Researcher: The target is a putative pre-16S rRNA nuclease from Candidatus Portiera aleyrodidarum, and the design is a 79-residue minibinder.

Target sequence: MNKKIIMAFDYGIKKIGIALGNNIINTITILKTISSINGKPNWDKISKLIKNWIPDLLLVGLPINIDNTESKMSLLSRKFGKELKKKYSLPYHLVDERISTYEAKYLAKEEIFYTKKNLDGIAASIIINDFLNK

Starting binder: DDAIRRRKKLVLTAMQALMAKYGYEAPGDDDGDDDDLDPVMRMPQQANAAVERGDDAEVRRLLQEFEALMARLYLEANQ

In silico complex, binder last:
């Protein structure tokens, strides 16, 4: 795979979790959460991140229901992914978050007792990990 | 230029390695900090510009500064 730098997004109405991956050195780093206002992402901050890190691939979590039906959040995540593609013209993939949801729940339970953990960023990092391990 | 793009990716990969080496974790809240004061936003931009200029000494300096920052953040997070 010639995709070296990966940026993943866990879309939310209030917050967007962001993680940065690197396929050469197999690292995943949680970045600062970006706020959303009434579902409107802060595109200025997203653009700055993309300009600075020059990702080759964008990932968006797809939180479909366990029974494979769309949720309100999965529909919004699909819309967010389409906006990313339109704005930046980078390859992007939707990543099924059902496995990521189990992993995020486990990590959040263990990390709740640590200080200011970035739970949204953890979800985004799991998205990258799941994509790379398929 | 493909060579410049590859060199940028190499430097950014080194920065990602440093973030991983020191266990960098951004805070969960978007507290509205100025992006120009956030070194994770500012220093990759500076490194990209140094690569564009062919300024290898500045790239080395920025990587050393970035490592020092990551180490400092690690120590602060573990107090």
């Amino acid at each position: 795979m010639n995709k070296k730098i990966i940026m993943a997004f866990d879309y939310g109405i209030k917050k967007i979790g962001i993680a940065l991956g690197n396929n050469i050195i197999n690292t995943i780093t949680i970045l600062k959460t970006i706020s959303s206002i009434n579902g409107k992402p802060n595109w200025d901050k997203i653009s700055k991140l993309i300009k600075n890190w020059i990702p080759d691939l964008l990932l968006v979590g797809l939180p479909i229901n366990i029974d494979n039906t769309e949720s309100k959040m999965s529909l919004l995540s699909r819309k967010f992914g389409k906006e990313l593609k339109k704005k930046y013209s980078l390859p992007y993939h939707l990543v099924d978050e059902r496995i990521s949801t189990y992993e995020a729940k486990y990590l959040a339970k263990e990390e709740i007792f640590y200080t200011k953990k970035n739970l949204d960023g953890i979800a985004a990092s799991i998205i990258i990990n799941d994509f790379l391990n398929k | 230029d493909d060579a410049i793009r590859r060199r940028k990716k190499l430097v950014l990969t080194a920065m990602q390695a440093l973030m991983a080496k020191y266990g960098y974790e951004a805070p969960g809240d978007d507290d509205g900090d100025d992006d120009d004061l956030d070194p994770v936003m500012r220093m990759p931009q500076q490194a990209n510009a140094a690569v564009e200029r062919g300024d290898d000494a500045e790239v080395r300096r920025l990587l050393q500064e970035f490592e020092a920052l990551m180490a400092r953040l690690y120590l602060e997070a573990n107090q």

What is the site like?

Modeller: It spans strands, a helix and lysine-rich loops. The binder's first helix lies against target N22, W53 and I54, its acidic loop runs past several lysines, and its second helix meets target N52 and W53. The complexes are all models, so every binding outcome is a prediction, not a measurement. The template for each round is the best design so far.

Researcher: What does the binder replacement D38E do?

Modeller: It ranks far lower. Loop residue D38 has no steady contact, whereas the longer glutamate forms a salt bridge with target K32. Elsewhere, binder Q16 loses a hydrogen bond to the target G21 backbone, but the contacts don't clearly explain so large a drop.

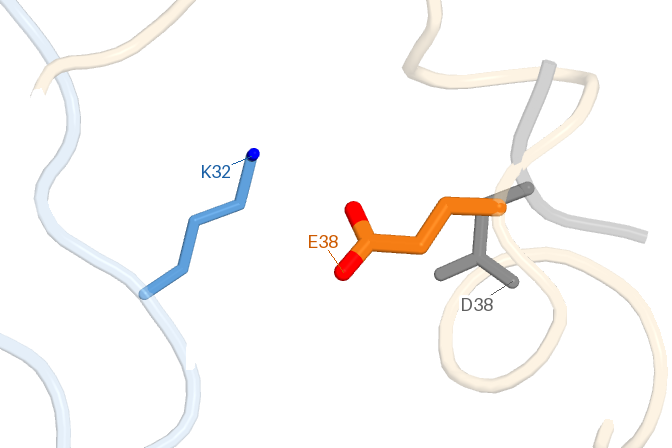
D38E near target K32, with the old side chain gray, the new one orange and target residues blue. Dashes in these pictures mark polar contacts in a single prediction; only those that persist from model to model count as bonds in the text.

Researcher: And D35Q, in the same loop?

Modeller: The predicted effect is strongly negative. D35 forms a salt bridge with target K48, and with glutamine the binder cannot be placed reliably. Glutamine is polar but neutral, so the missing charge is a plausible cause.

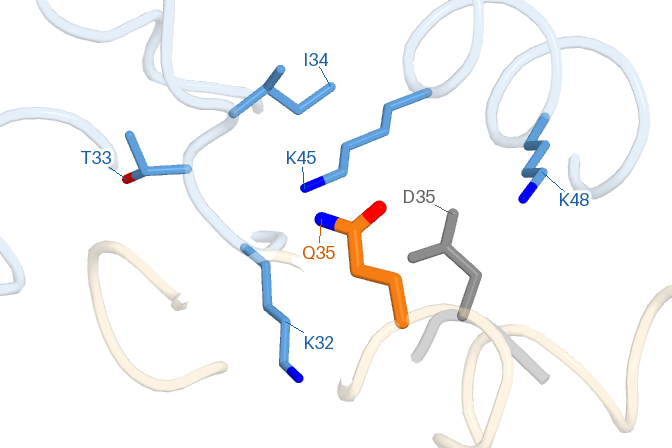
D35Q with target K32, T33, I34, K45 and K48.

Researcher: How does K9A fare in the first helix?

Modeller: It ranks much lower, and the pose is uncertain. K9 rests against target I5 and I54, hydrogen-bonds to the I54 backbone and pairs with target D56. Alanine presumably lacks both the reach and the charge for that job.

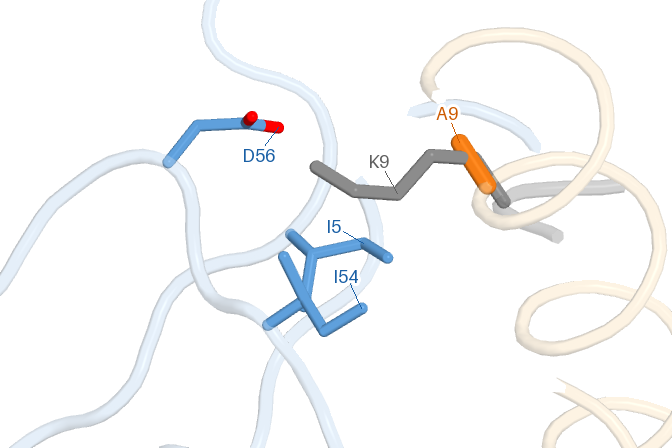
K9A with target I5, I54 and D56.

Researcher: What about D35G?

Modeller: The effect is predicted to be strongly negative. The salt bridge to target K48 disappears, and glycine makes no lasting contact. Together with D35Q, this suggests that the position needs its negative charge.

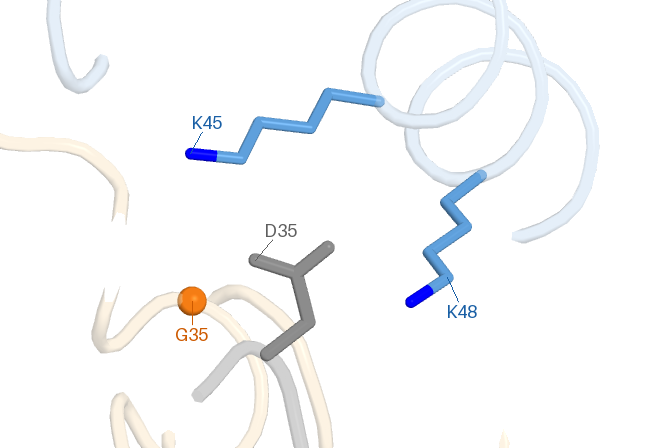
D35G with target K45 and K48.

Researcher: What happens with P44V in the second helix?

Modeller: It ranks higher and becomes the template. Valine, like proline, sits against target N52 and W53. Binder M41 and Q45 now lean on N52, and binder A26 gains a backbone hydrogen bond with target I30, although the first helix sheds some contacts. Valine restores the backbone NH that proline lacks, which may help the helix settle.

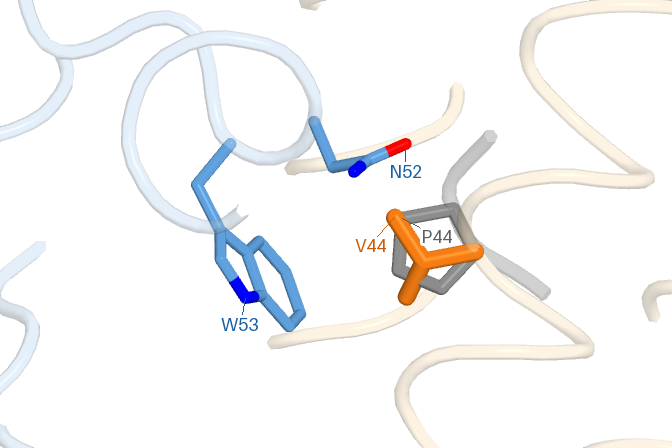
P44V with target N52 and W53.

Researcher: And P27E, in the loop?

Modeller: The ranking is about the same, so proline stays. Its backbone hydrogen bond to target N118 gives way to a glancing contact between glutamate and target K32. Binder D30 gains contacts with target K32 and T33, perhaps offsetting the loss.

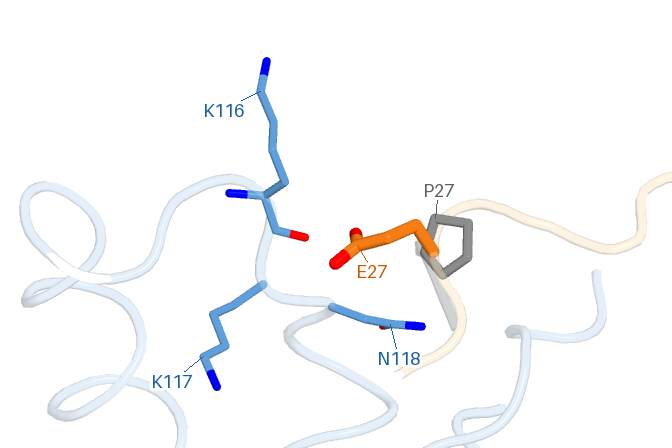
P27E with target K116, K117 and N118.

Researcher: What comes of M19G/Y24S?

Modeller: The pair ranks far lower. M19, in the first helix, covers target T29 and W53, and glycine gives that up. In the loop, Y24 only brushes target T29 and I30, while serine makes a backbone hydrogen bond with I30. Binder E25 and A26 also lose contacts with target lysines. Lost methionine packing is a plausible cause, but neither replacement is tested alone.

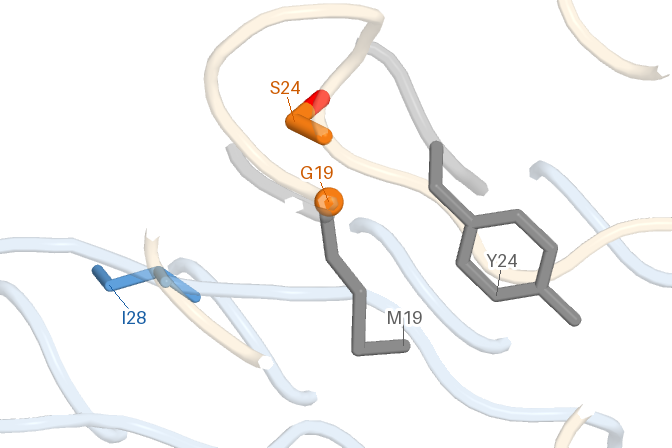
M19G/Y24S with target I28, the old binder overlaid on the new pose.

Researcher: What does E25V do?

Modeller: The predicted effect is positive, and it joins the template. This loop position trades a salt bridge with target K117 for contact with target I30. An exposed ion pair competes with water, so pressing valine against isoleucine may be worth more.

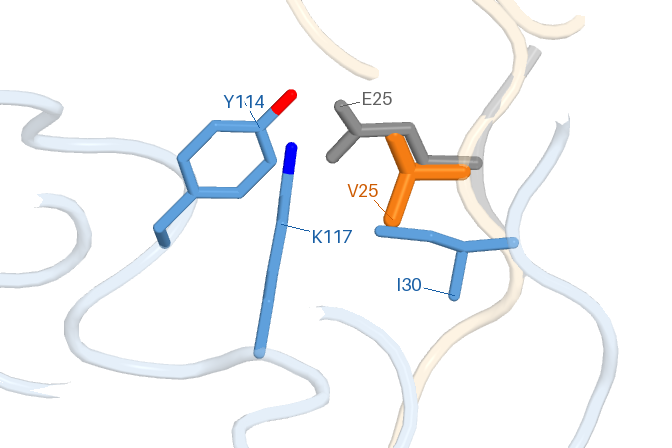
E25V with target I30, Y114 and K117.

Researcher: And D33G, further along the loop?

Modeller: The predicted effect is neutral, and aspartate stays. In this template D33 only grazes target S35 and K45, and glycine still grazes K45, so there seems little to lose.

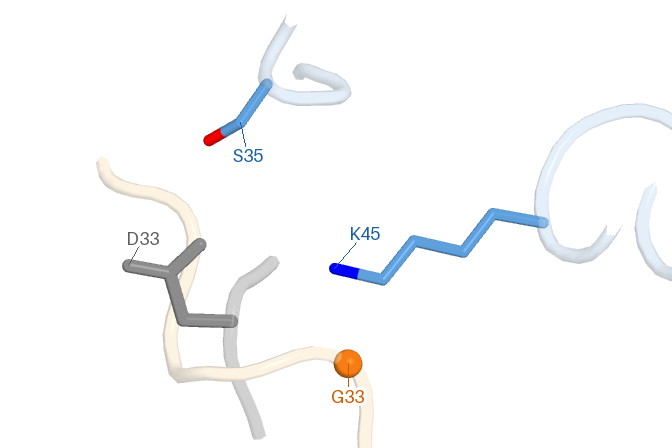
D33G with target S35 and K45.

Researcher: How about K9F/Q45L, one replacement in each helix?

Modeller: That design ranks much lower. Phenylalanine lies against target K4, I5 and I24, abandoning lysine's contact with I54 and its salt bridge to D56. Leucine hardly reaches target N52, where glutamine rested, and binder Q16 loses its hydrogen bond to target N22. The result echoes K9A, though Q45L may share the blame.

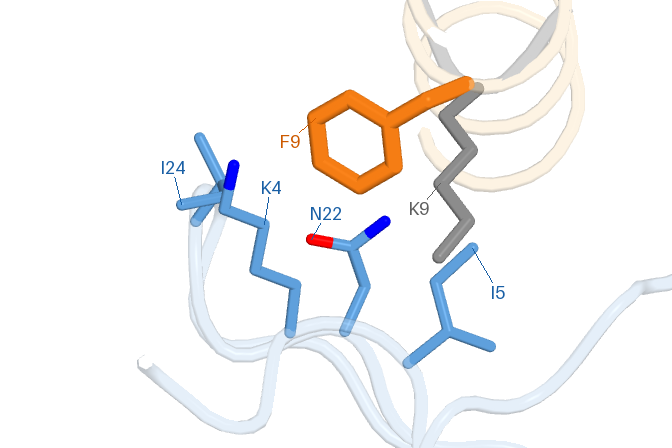
K9F with target K4, I5, N22 and I24, the old binder overlaid on the new pose.

Researcher: What is the outcome of G23Q/A26G in the loop?

Modeller: It ranks higher, and both replacements carry forward. Position 23 has no steady contact before or after. G26 gives up alanine's packing against target L31 and K32, keeps the backbone hydrogen bond with I30 and adds one to N118. Binder P27 now meets target K32 and bonds backbone to backbone with T33. Glycine's flexibility may let the loop fit better, but the two replacements can't be credited separately.

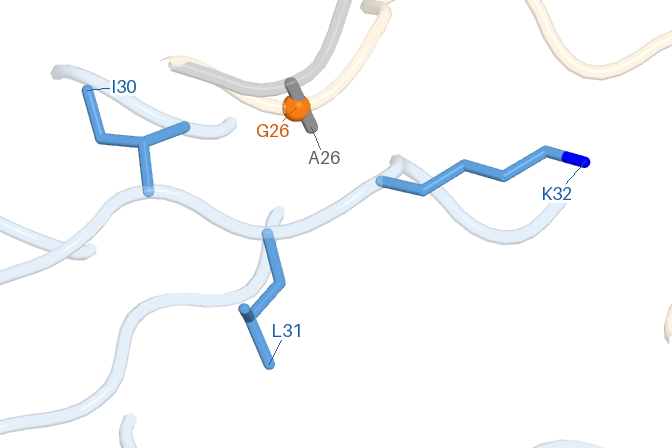
A26G with target I30, L31 and K32.

Researcher: And D36E?

Modeller: The ranking hardly moves, so the template stands. Loop residue D36 only skims target K48, and glutamate finds no regular partner. The charge is preserved at what looks like a peripheral position.

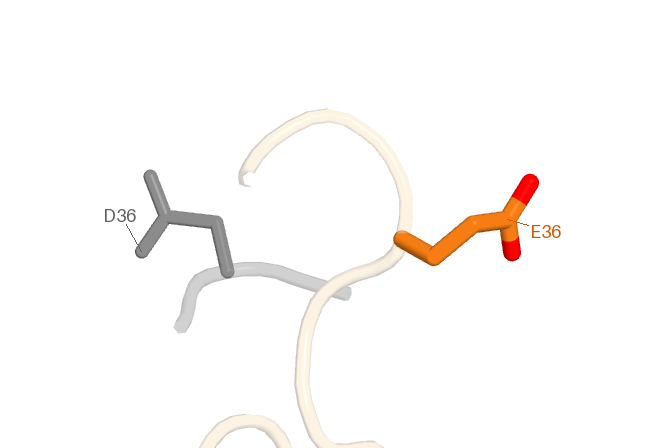
D36E, the old binder overlaid on the new pose, with no target residue near enough to draw.

Researcher: What about M41F in the second helix?

Modeller: It ranks about level and isn't kept. Methionine contacts target L49 and N52, while phenylalanine contacts K48 and N52 and hydrogen-bonds to N52 through its backbone. Binder Q16 and D35 gain polar contacts as Q45 leaves N52. Either large nonpolar side chain seems acceptable.

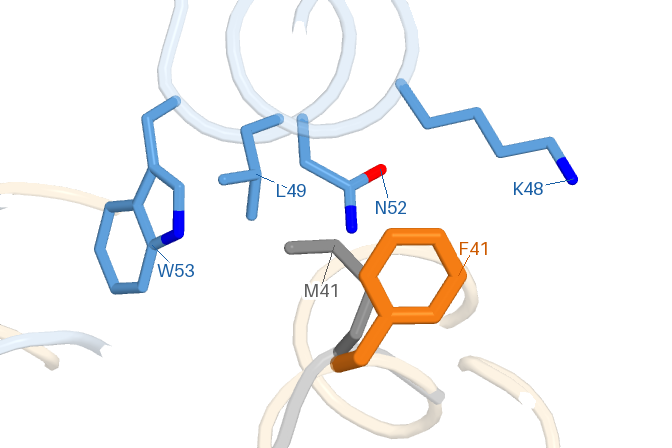
M41F with target K48, L49, N52 and W53.

Researcher: How does Q45H compare?

Modeller: The predicted effect is neutral, so glutamine remains. Histidine makes only slight contact with target N52, where glutamine rests, and binder M41 picks up target K48. Close contact from position 45 appears dispensable.

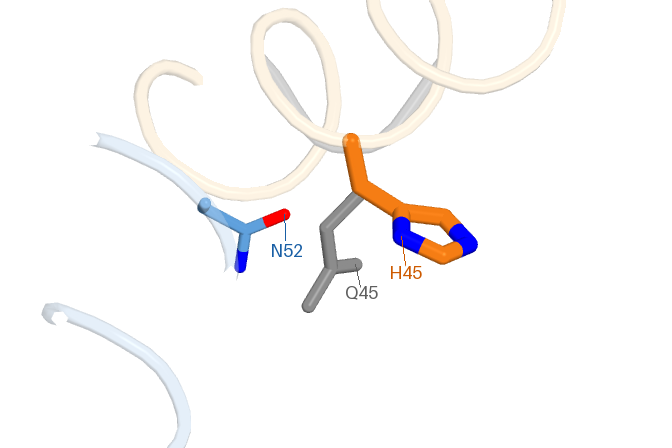
Q45H with target N52.

Researcher: And K8R in the first helix?

Modeller: Its rank is essentially unchanged, and lysine stays. Both long, basic side chains lie against target I54. Arginine adds a hydrogen bond to the target K51 backbone, with no evident benefit.

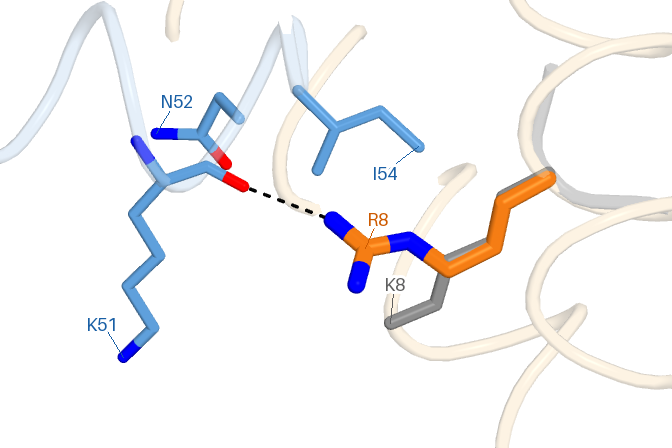
K8R with target K51, N52 and I54.

Researcher: What does V44T do?

Modeller: It ranks alongside the template, which keeps valine. Threonine preserves the contacts with target N52 and W53 and adds a hydrogen bond to N52. Both side chains have the same branched shape, so fit may matter more here than polarity.

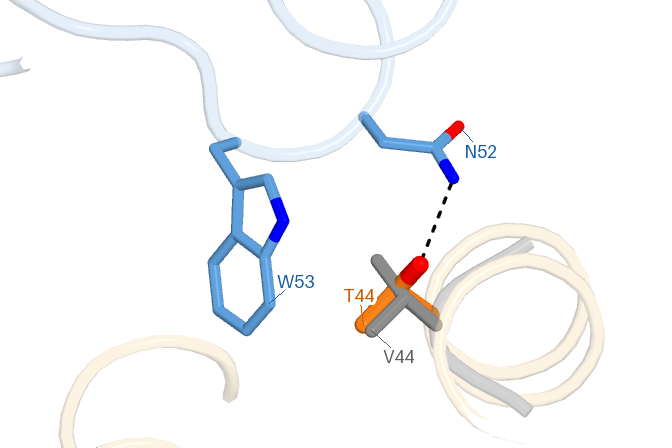
V44T with target N52 and W53.

Researcher: Which design is best overall?

Modeller: The one carrying G23Q/E25V/A26G/P44V. It ranks far higher than the start, and its interface is modelled with confidence.

Final binder: DDAIRRRKKLVLTAMQALMAKYQYVGPGDDDGDDDDLDPVMRMVQQANAAVERGDDAEVRRLLQEFEALMARLYLEANQ

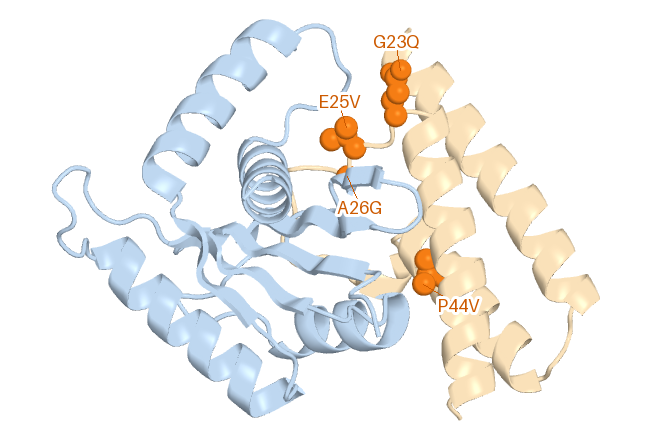
The final complex, target pale blue and binder pale orange, with side chains that differ from the start as orange spheres.

Researcher: So what does this target want from a binder?

Modeller: The predictions favor a first helix with lysine at 9 to pair with target D56 and nonpolar side chains at 12 and 19 against target W53. Binder T13 and Q16 hydrogen-bond to target N22, and N48 to target N52, though these positions and L12 are never varied. In the second helix, they favor valine or threonine over proline at 44, and accept methionine or phenylalanine at 41.

In the loop, they favor valine at 25 against target I30, glycine at 26 in company with Q23, and aspartate at 35 near target K45 and K48. They argue against neutralizing D35, replacing K9 with a nonpolar residue, lengthening D38 to glutamate, or shrinking M19 and Y24 together. An extra salt bridge or hydrogen bond does not by itself assure better predicted binding.